# Tuning a nanobody against the C2 domain of cnrN

The starting design was a 115-residue nanobody set against the C2 tensin-type domain of cnrN, a phosphatidylinositol 3,4,5-trisphosphate 3-phosphatase from *Dictyostelium discoideum*. Structures and binding changes alike came from computational prediction, not from the lab.

Target sequence: EFVLTFRSIELGPLTKDQANSLSFEIFEHAKEPILNFASSSNSIQIVPINNDNSESNNNNNNNNNNNNNNNNQQQQLYKIIILIQKKVQNDVLIRVYRGDTGKGKGKMKKQIFHLIFNIAFVNLDQCLFGMNEFDHFKSSKKYDPNLQMECRFQNN

Starting nanobody: QLQLVESGGGLVQAGGSMRLSCAASRNIADYLVGWHRQAPGKQRELVAKIRGTRANYADSVKGRFTISRDNTKNTVYLQMNSLKVEDTAVYYCAALARGSTLVYWGQGTQVTVSS

Predicted starting complex, target first:
């Protein structure tokens, strides 16, 4: 039987509000999650995605490139990174929620999508899932169309 | 109930080519299908997978191996070029229907690459 070490999840791009509000449950063919990451968990890192770099933003205030100050003022985007380090086998189910922050009992979180896959079909070098592979993602229009999840695994 | 039968393995010189076939007992057009290999003393590892027209490969075989399918024959192929001694392994076909938790495996076919 295959057993792999599930090392990490990355999910993005996301807005700051989305990134701060998501929580995750991971199941390994069982009724109860084997891992639960509340949105405030220390295992979740939220990292800005920046890329166009930047340094040209400006500088030159006197120059005021007026002509192109439109999309450059767009909202900063982020990715979530979750460190896991747990052995898994068979099917893995990841449920992603947008939940109430900090509500105690009876947490009012709303599932946004889930993803299920079998570890026999993960590529140890690159394991990416795009939005067309997320199940029950009815709110997908609220998310960046390039949203993707990367999972990383390791042989034992 | 799905049965998978691999064929095409054998002995080949390093640098050579070989094509493996995985014949399915019924239509697998919407299945995720992959090839694994297991070298002696090693854990079985995924080498290539295909769903629809989208293929994905382990880094160790990228550029040398090509997975493809012929849905009219319910068959998936693994074309292996520029073979190396370290490609020596038993190669297994695996298939998984969308929404299913059951992975079907073939019996394996031996590939031996001699120097």
């Amino acid at each position: 039987e295959f057993v792999l070490t599930f090392r990490s999840i990355e999910l993005g791009p996301l807005t700051k509000d989305q990134a701060n509000s998501l929580s995750f449950e991971i199941f390994e063919h069982a009724k109860e999650p084997i891992l639960n990451f509340a949105s405030s968990s220390n295992s979740i890192q939220i990292v800005p995605i920046n890329n166009d770099n930047s340094e040209s933003n400006n500088n030159n205030n006197n120059n005021n490139n007026n002509n192109n100050n439109n999309n450059n003022q767009q909202q900063q985007l982020y990715k979530i990174i979750i460190l896991i380090q747990k052995k898994v086998q068979n099917d893995v189910l990841i449920r992603v929620y947008r939940g109430d922050t900090g509500k105690g009992k009876g947490k009012m979180k709303k599932q946004i999508f889930h993803l299920i896959f079998n570890i026999a079909f993960v590529n140890l070098d690159q394991c990416l899932f795009g939005m067309n592979e997320f199940d029950h993602f009815k709110s997908s229009k609220k998310y960046d169309p390039n949203l993707q999840m990367e999972c990383r695994f390791q042989n034992n | 109930q799905l049965q998978l039968v691999e064929s095409g393995g054998g002995l080949v010189q390093a640098g050579g080519s070989m094509r493996l076939s995985c014949a399915a007992s019924r239509n697998i057009a919407d299945y995720l299908v992959g090839w694994h290999r297991q070298a002696p003393g090693k854990q079985r590892e995924l080498v290539a997978k295909i769903r629809g027209t989208r293929a994905n490969y382990a880094d160790s075989v990228k550029g040398r191996f090509t997975i493809s399918r012929d849905n009219t024959k319910n068959t998936v192929y693994l074309q292996m070029n520029s073979l190396k001694v370290e490609d020596t392994a038993v190669y297994y076909c695996a298939a998984l229907a969308r929404g299913s938790t059951l992975v079907y495996w073939g019996q394996g076919t031996q590939v031996t690459v001699s120097s």

Numbering is sequential along each chain, and residues belong to the nanobody unless marked as the target's.

The nanobody used both its framework and its CDRs. L32, L46, K49, A94, L96 and V103 gathered around the target's loop residue F121, while H36 and W105 lay against target A120. N56 and the Y57 backbone hydrogen-bonded to target N123, and T101 rested on target D91. R54 and R98 formed salt bridges with target E133 and D135, respectively.

Each design was compared with the best so far, called the reference.

## 1. L32E and N56S

The predicted binding outlook for L32E with N56S was neutral. In CDR1, E32 still leaned on target F121. In CDR2, the shorter S56 kept a hydrogen bond to target N123, although its packing there and the Y57 backbone bond were lost. The starting design remained the reference.

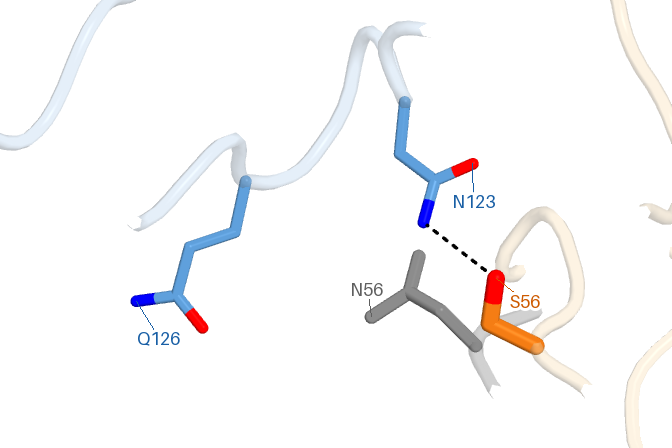
N56S near target N123 and Q126, with the old side chain gray, the new one orange and target residues blue. Here and below, any dashes link polar atoms that lie close in one sampled model; the discussion ignores those that don't recur across predictions.

## 2. R98Y and T101L

Binding was modelled for R98Y with T101L, which together neither helped nor hurt. In CDR3, Y98 only grazed target D135, giving up the salt bridge, while L101 stayed against target D91. Opposing effects could have cancelled, and neither substitution was kept.

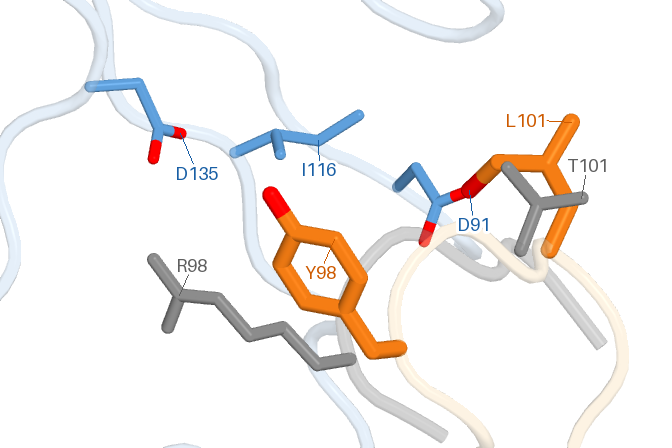
R98Y and T101L with target D91, I116 and D135.

## 3. L32E and L102T

Relative to the reference, L32E with L102T was predicted to bind about the same. E32 stayed on target F121, and CDR3 position 102 had no lasting contact before or after. A new salt bridge from R51 to target E133 may have offset lost hydrogen bonds to target N123 and D125. The reference stood.

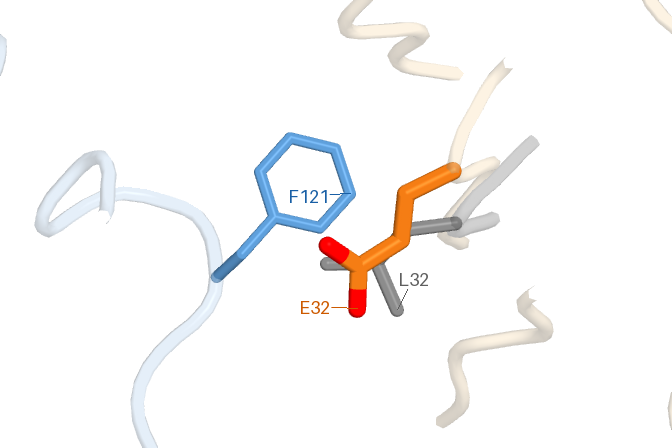
L32E beside target F121.

## 4. L32E

With L32E alone, recognition of the target was expected to continue unaltered. Glutamate's methylene groups can lie against an aromatic ring, which may explain how it stood in for leucine at target F121. The bridge from R51 to target E133 reappeared, while W105 lost its contact with target A120. Leucine was retained.

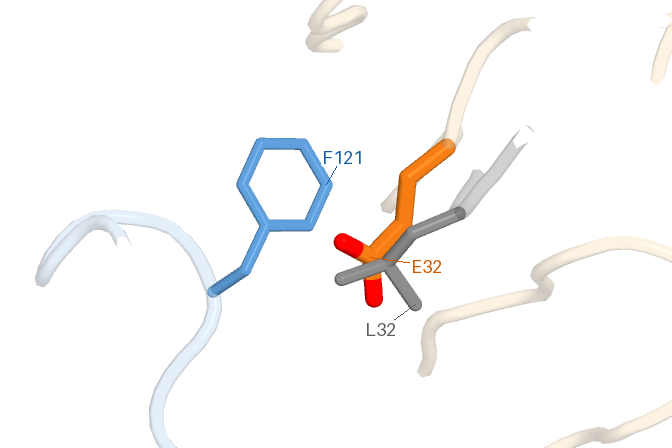
The L32E substitution and target F121.

## 5. R98N

When R98N was applied, predicted binding went up. Asparagine lost the salt bridge to target D135 and found no steady partner, while L96 replaced V103 against target N118. An exposed salt bridge may barely repay the cost of desolvating and ordering an arginine, but the contacts do not clearly explain the gain. This became the reference.

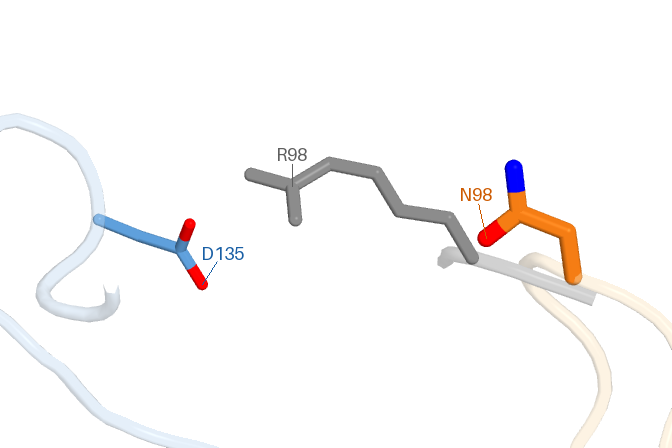
R98N with target D135.

## 6. L32A and T101V

For L32A with T101V, the computed outlook was strongly negative. A32 still reached target F121, though alanine offers less surface. V101 only brushed target H29 and D91, and N56 lost its hydrogen bond to target N123. This design alone could not apportion the damage, and both substitutions were dropped.

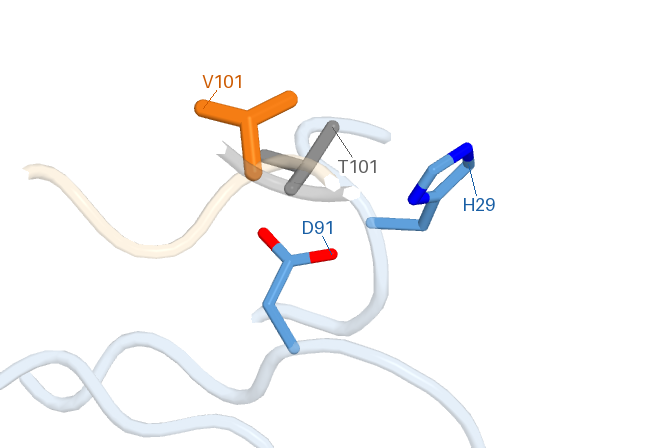
T101V near target H29 and D91.

## 7. K49I

Modelling of K49I indicated that it hurt binding. This CDR2 lysine had both lain against target F121 and hydrogen-bonded to its backbone. Isoleucine touched target F121, V122 and N123 but could not supply that bond, and L46 came away from the ring. The broader nonpolar contact was apparently a poor trade, so lysine stayed.

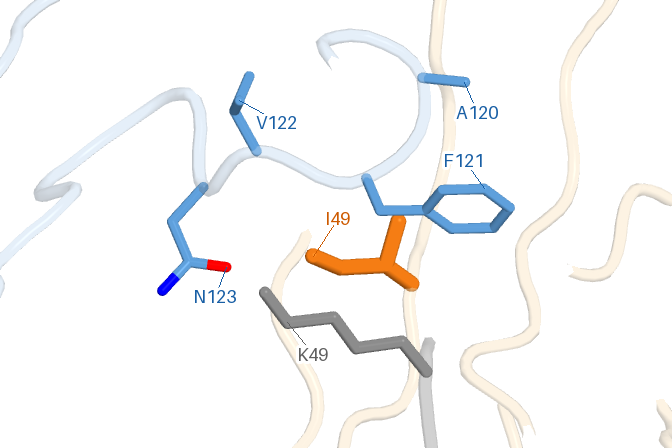
K49I with target A120, F121, V122 and N123.

## 8. L32I

Compared with the reference, L32I was predicted to bind slightly worse. Both isomers contacted target F121, so the contacts give no clear cause, though branching nearer the backbone may have fitted less comfortably. It was not kept.

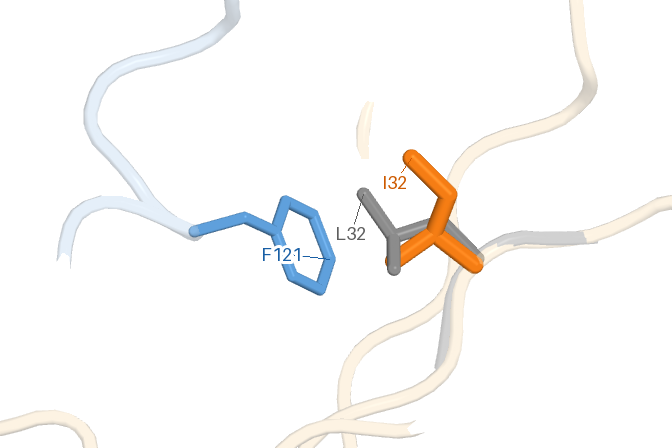
L32I beside target F121.

## 9. A95Y

With A95Y in place, modelled recognition was essentially unchanged. Like alanine, tyrosine at this CDR3 position only skimmed target F121, suggesting that its extra bulk pointed elsewhere. The reference stood.

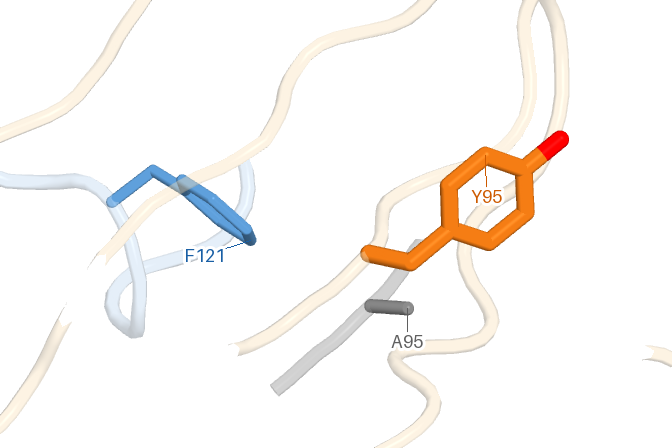
A95Y and target F121.

## 10. L96S

On applying L96S, predicted binding fell sharply. This CDR3 leucine had spanned target N118 and F121, whereas serine reached only the latter. N56 also lost its hydrogen bond to target N123. A small polar group probably covered the aromatic ring poorly, and the substitution was discarded.

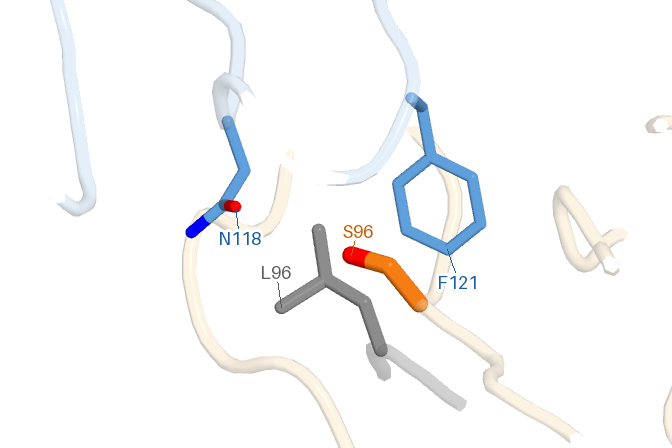
L96S with target N118 and F121.

## 11. T101V

The predicted outlook for T101V alone was negative, and threonine stayed. Valine still met target D91, but swapping a hydroxyl for a methyl probably suited that carboxylate less well. A94 and L96 also lost contacts with target F121 and N118, respectively. The larger drop in design 6 suggests that L32A had added harm there.

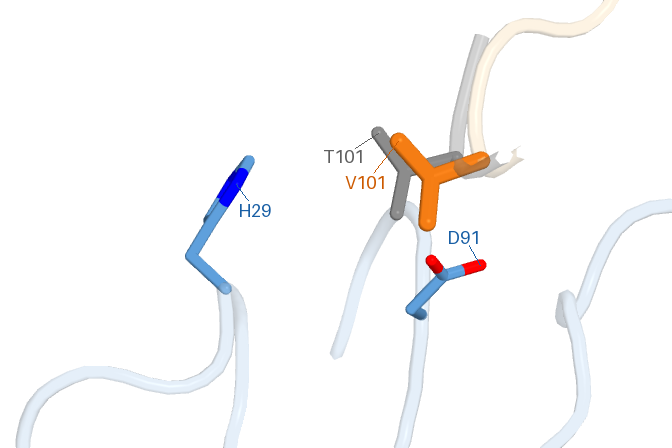
The T101V substitution with target H29 and D91.

## 12. T101Y

Binding was computed for T101Y, which hurt it slightly. Tyrosine kept the contact with target D91, reached target I116 and hydrogen-bonded to target H29. Meanwhile Q43 lost its hold on target N155 and N156, and L96 left target N118. Accommodating the ring may have cost more than it returned, and it was not kept.

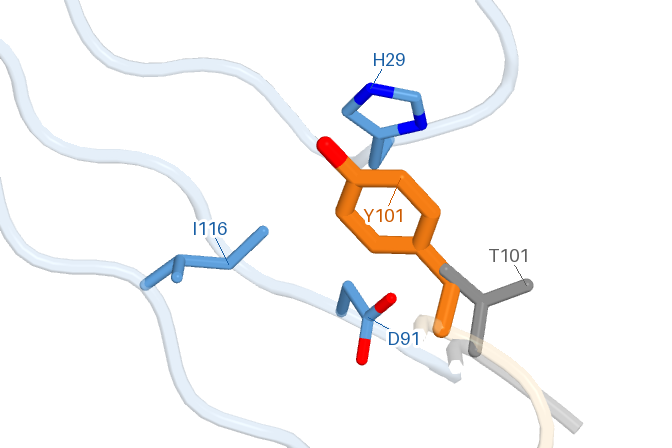
T101Y with target H29, D91 and I116.

## 13. T101S and L102D

Relative to the reference, T101S with L102D was predicted to bind better. Serine kept a hydroxyl but only grazed target D91 and N118, and D102, like leucine, had no steady contact. Less crowding or a better-solvated CDR3 might be responsible, but neither substitution was tested alone. Both were carried forward.

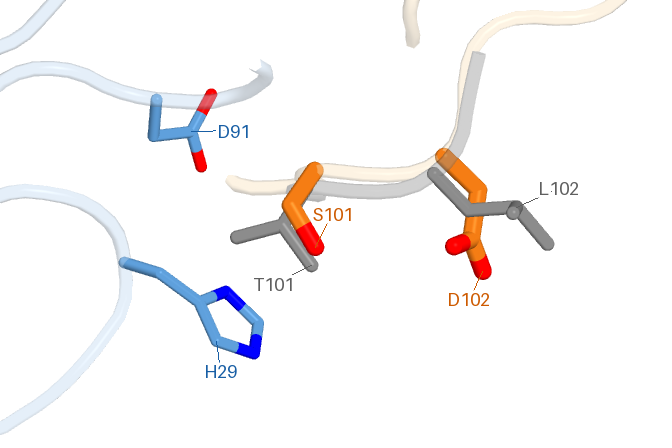
T101S and L102D with target H29 and D91.

## 14. R51E

With R51E made, recognition was expected to improve slightly. Neither side chain at this CDR2 position held a steady target contact, although Q43 gained a hydrogen bond to target N155. The charge reversal presumably acted indirectly. It joined the reference.

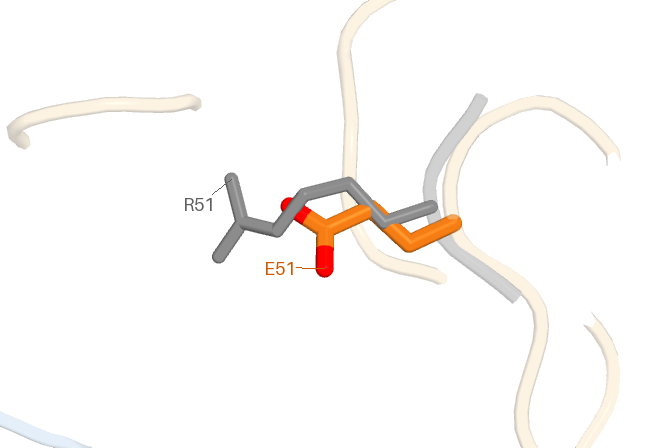
R51E, with no target residue close enough to be drawn.

## 15. S101I

When S101I was applied, computed binding went down. Isoleucine pressed on target H29 and D91, where serine had made little contact. As with valine, a purely nonpolar group seemed unwelcome beside the carboxylate. Serine was retained.

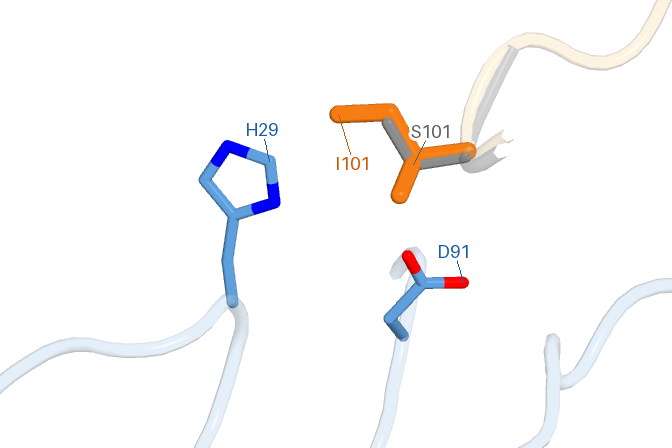
S101I near target H29 and D91.

## 16. L32F

The modelled outlook for L32F was neutral. Phenylalanine kept the contact with target F121, but A94 lost its own, so any benefit from pairing the rings may have been offset. The reference was unchanged.

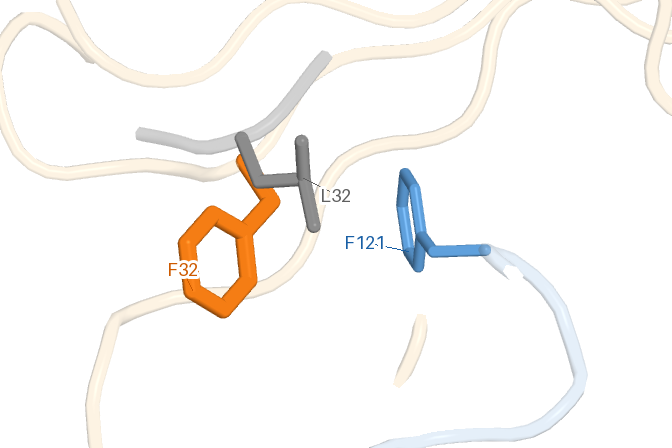
L32F beside target F121.

## 17. N56H

Binding was evaluated for N56H, which was predicted to hurt it. Histidine lost both the hydrogen bond and the packing with target N123, and was not kept. Serine had preserved that bond in the neutral design 1, suggesting that the position suits a compact hydrogen-bonding group.

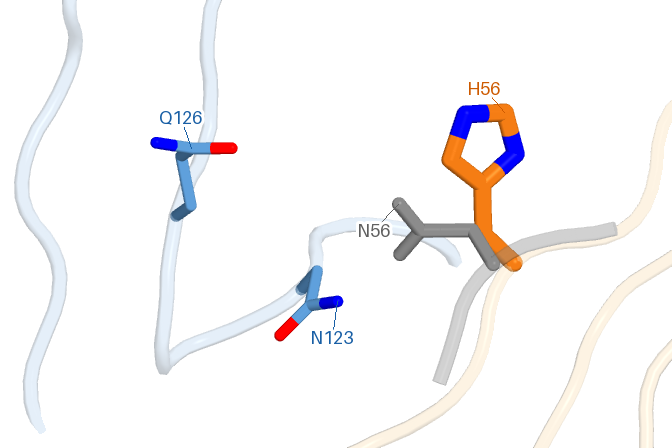
N56H with target N123 and Q126.

## The best design

Design 14 was the best overall, carrying R51E, R98N, T101S and L102D. It was predicted to bind far better than the start, with moderate confidence in the modelled interface.

Final nanobody: QLQLVESGGGLVQAGGSMRLSCAASRNIADYLVGWHRQAPGKQRELVAKIEGTRANYADSVKGRFTISRDNTKNTVYLQMNSLKVEDTAVYYCAALANGSSDVYWGQGTQVTVSS

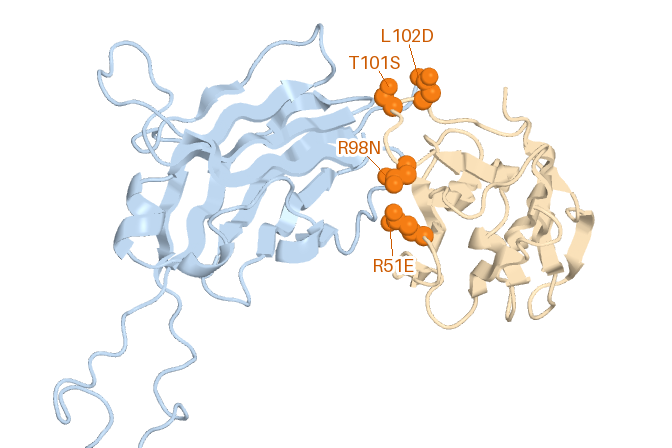
The final complex, with the target pale blue, the nanobody pale orange and the side chains that differ from the start as orange spheres.

## What this target wants from a binder

The predictions favored enclosing target F121 with L32, L46, K49, A94, L96 and V103, flanked by H36 and W105 on target A120. Of the positions tested, 96 appeared to need hydrophobic bulk, and 49 a side chain able to hydrogen-bond to the target backbone. Position 32 accepted leucine, glutamate or phenylalanine, with isoleucine slightly poorer and alanine suspect. Position 56 favored a compact polar partner for target N123 over histidine.

At the edge, the predictions favored a small hydroxyl-bearing residue at 101, near target D91. Valine, isoleucine and, mildly, tyrosine were disfavored there, while leucine was seen only alongside R98Y, which may have masked a cost. The best design also carried asparagine at 98 and acids at 51 and 102, none in steady contact with the target. These lowered the net charge, but so did L32E without benefit, so charge alone is an incomplete guide. Overall, the models favored an intact core with a polar rim, and did not reward larger side chains simply for touching more of the target.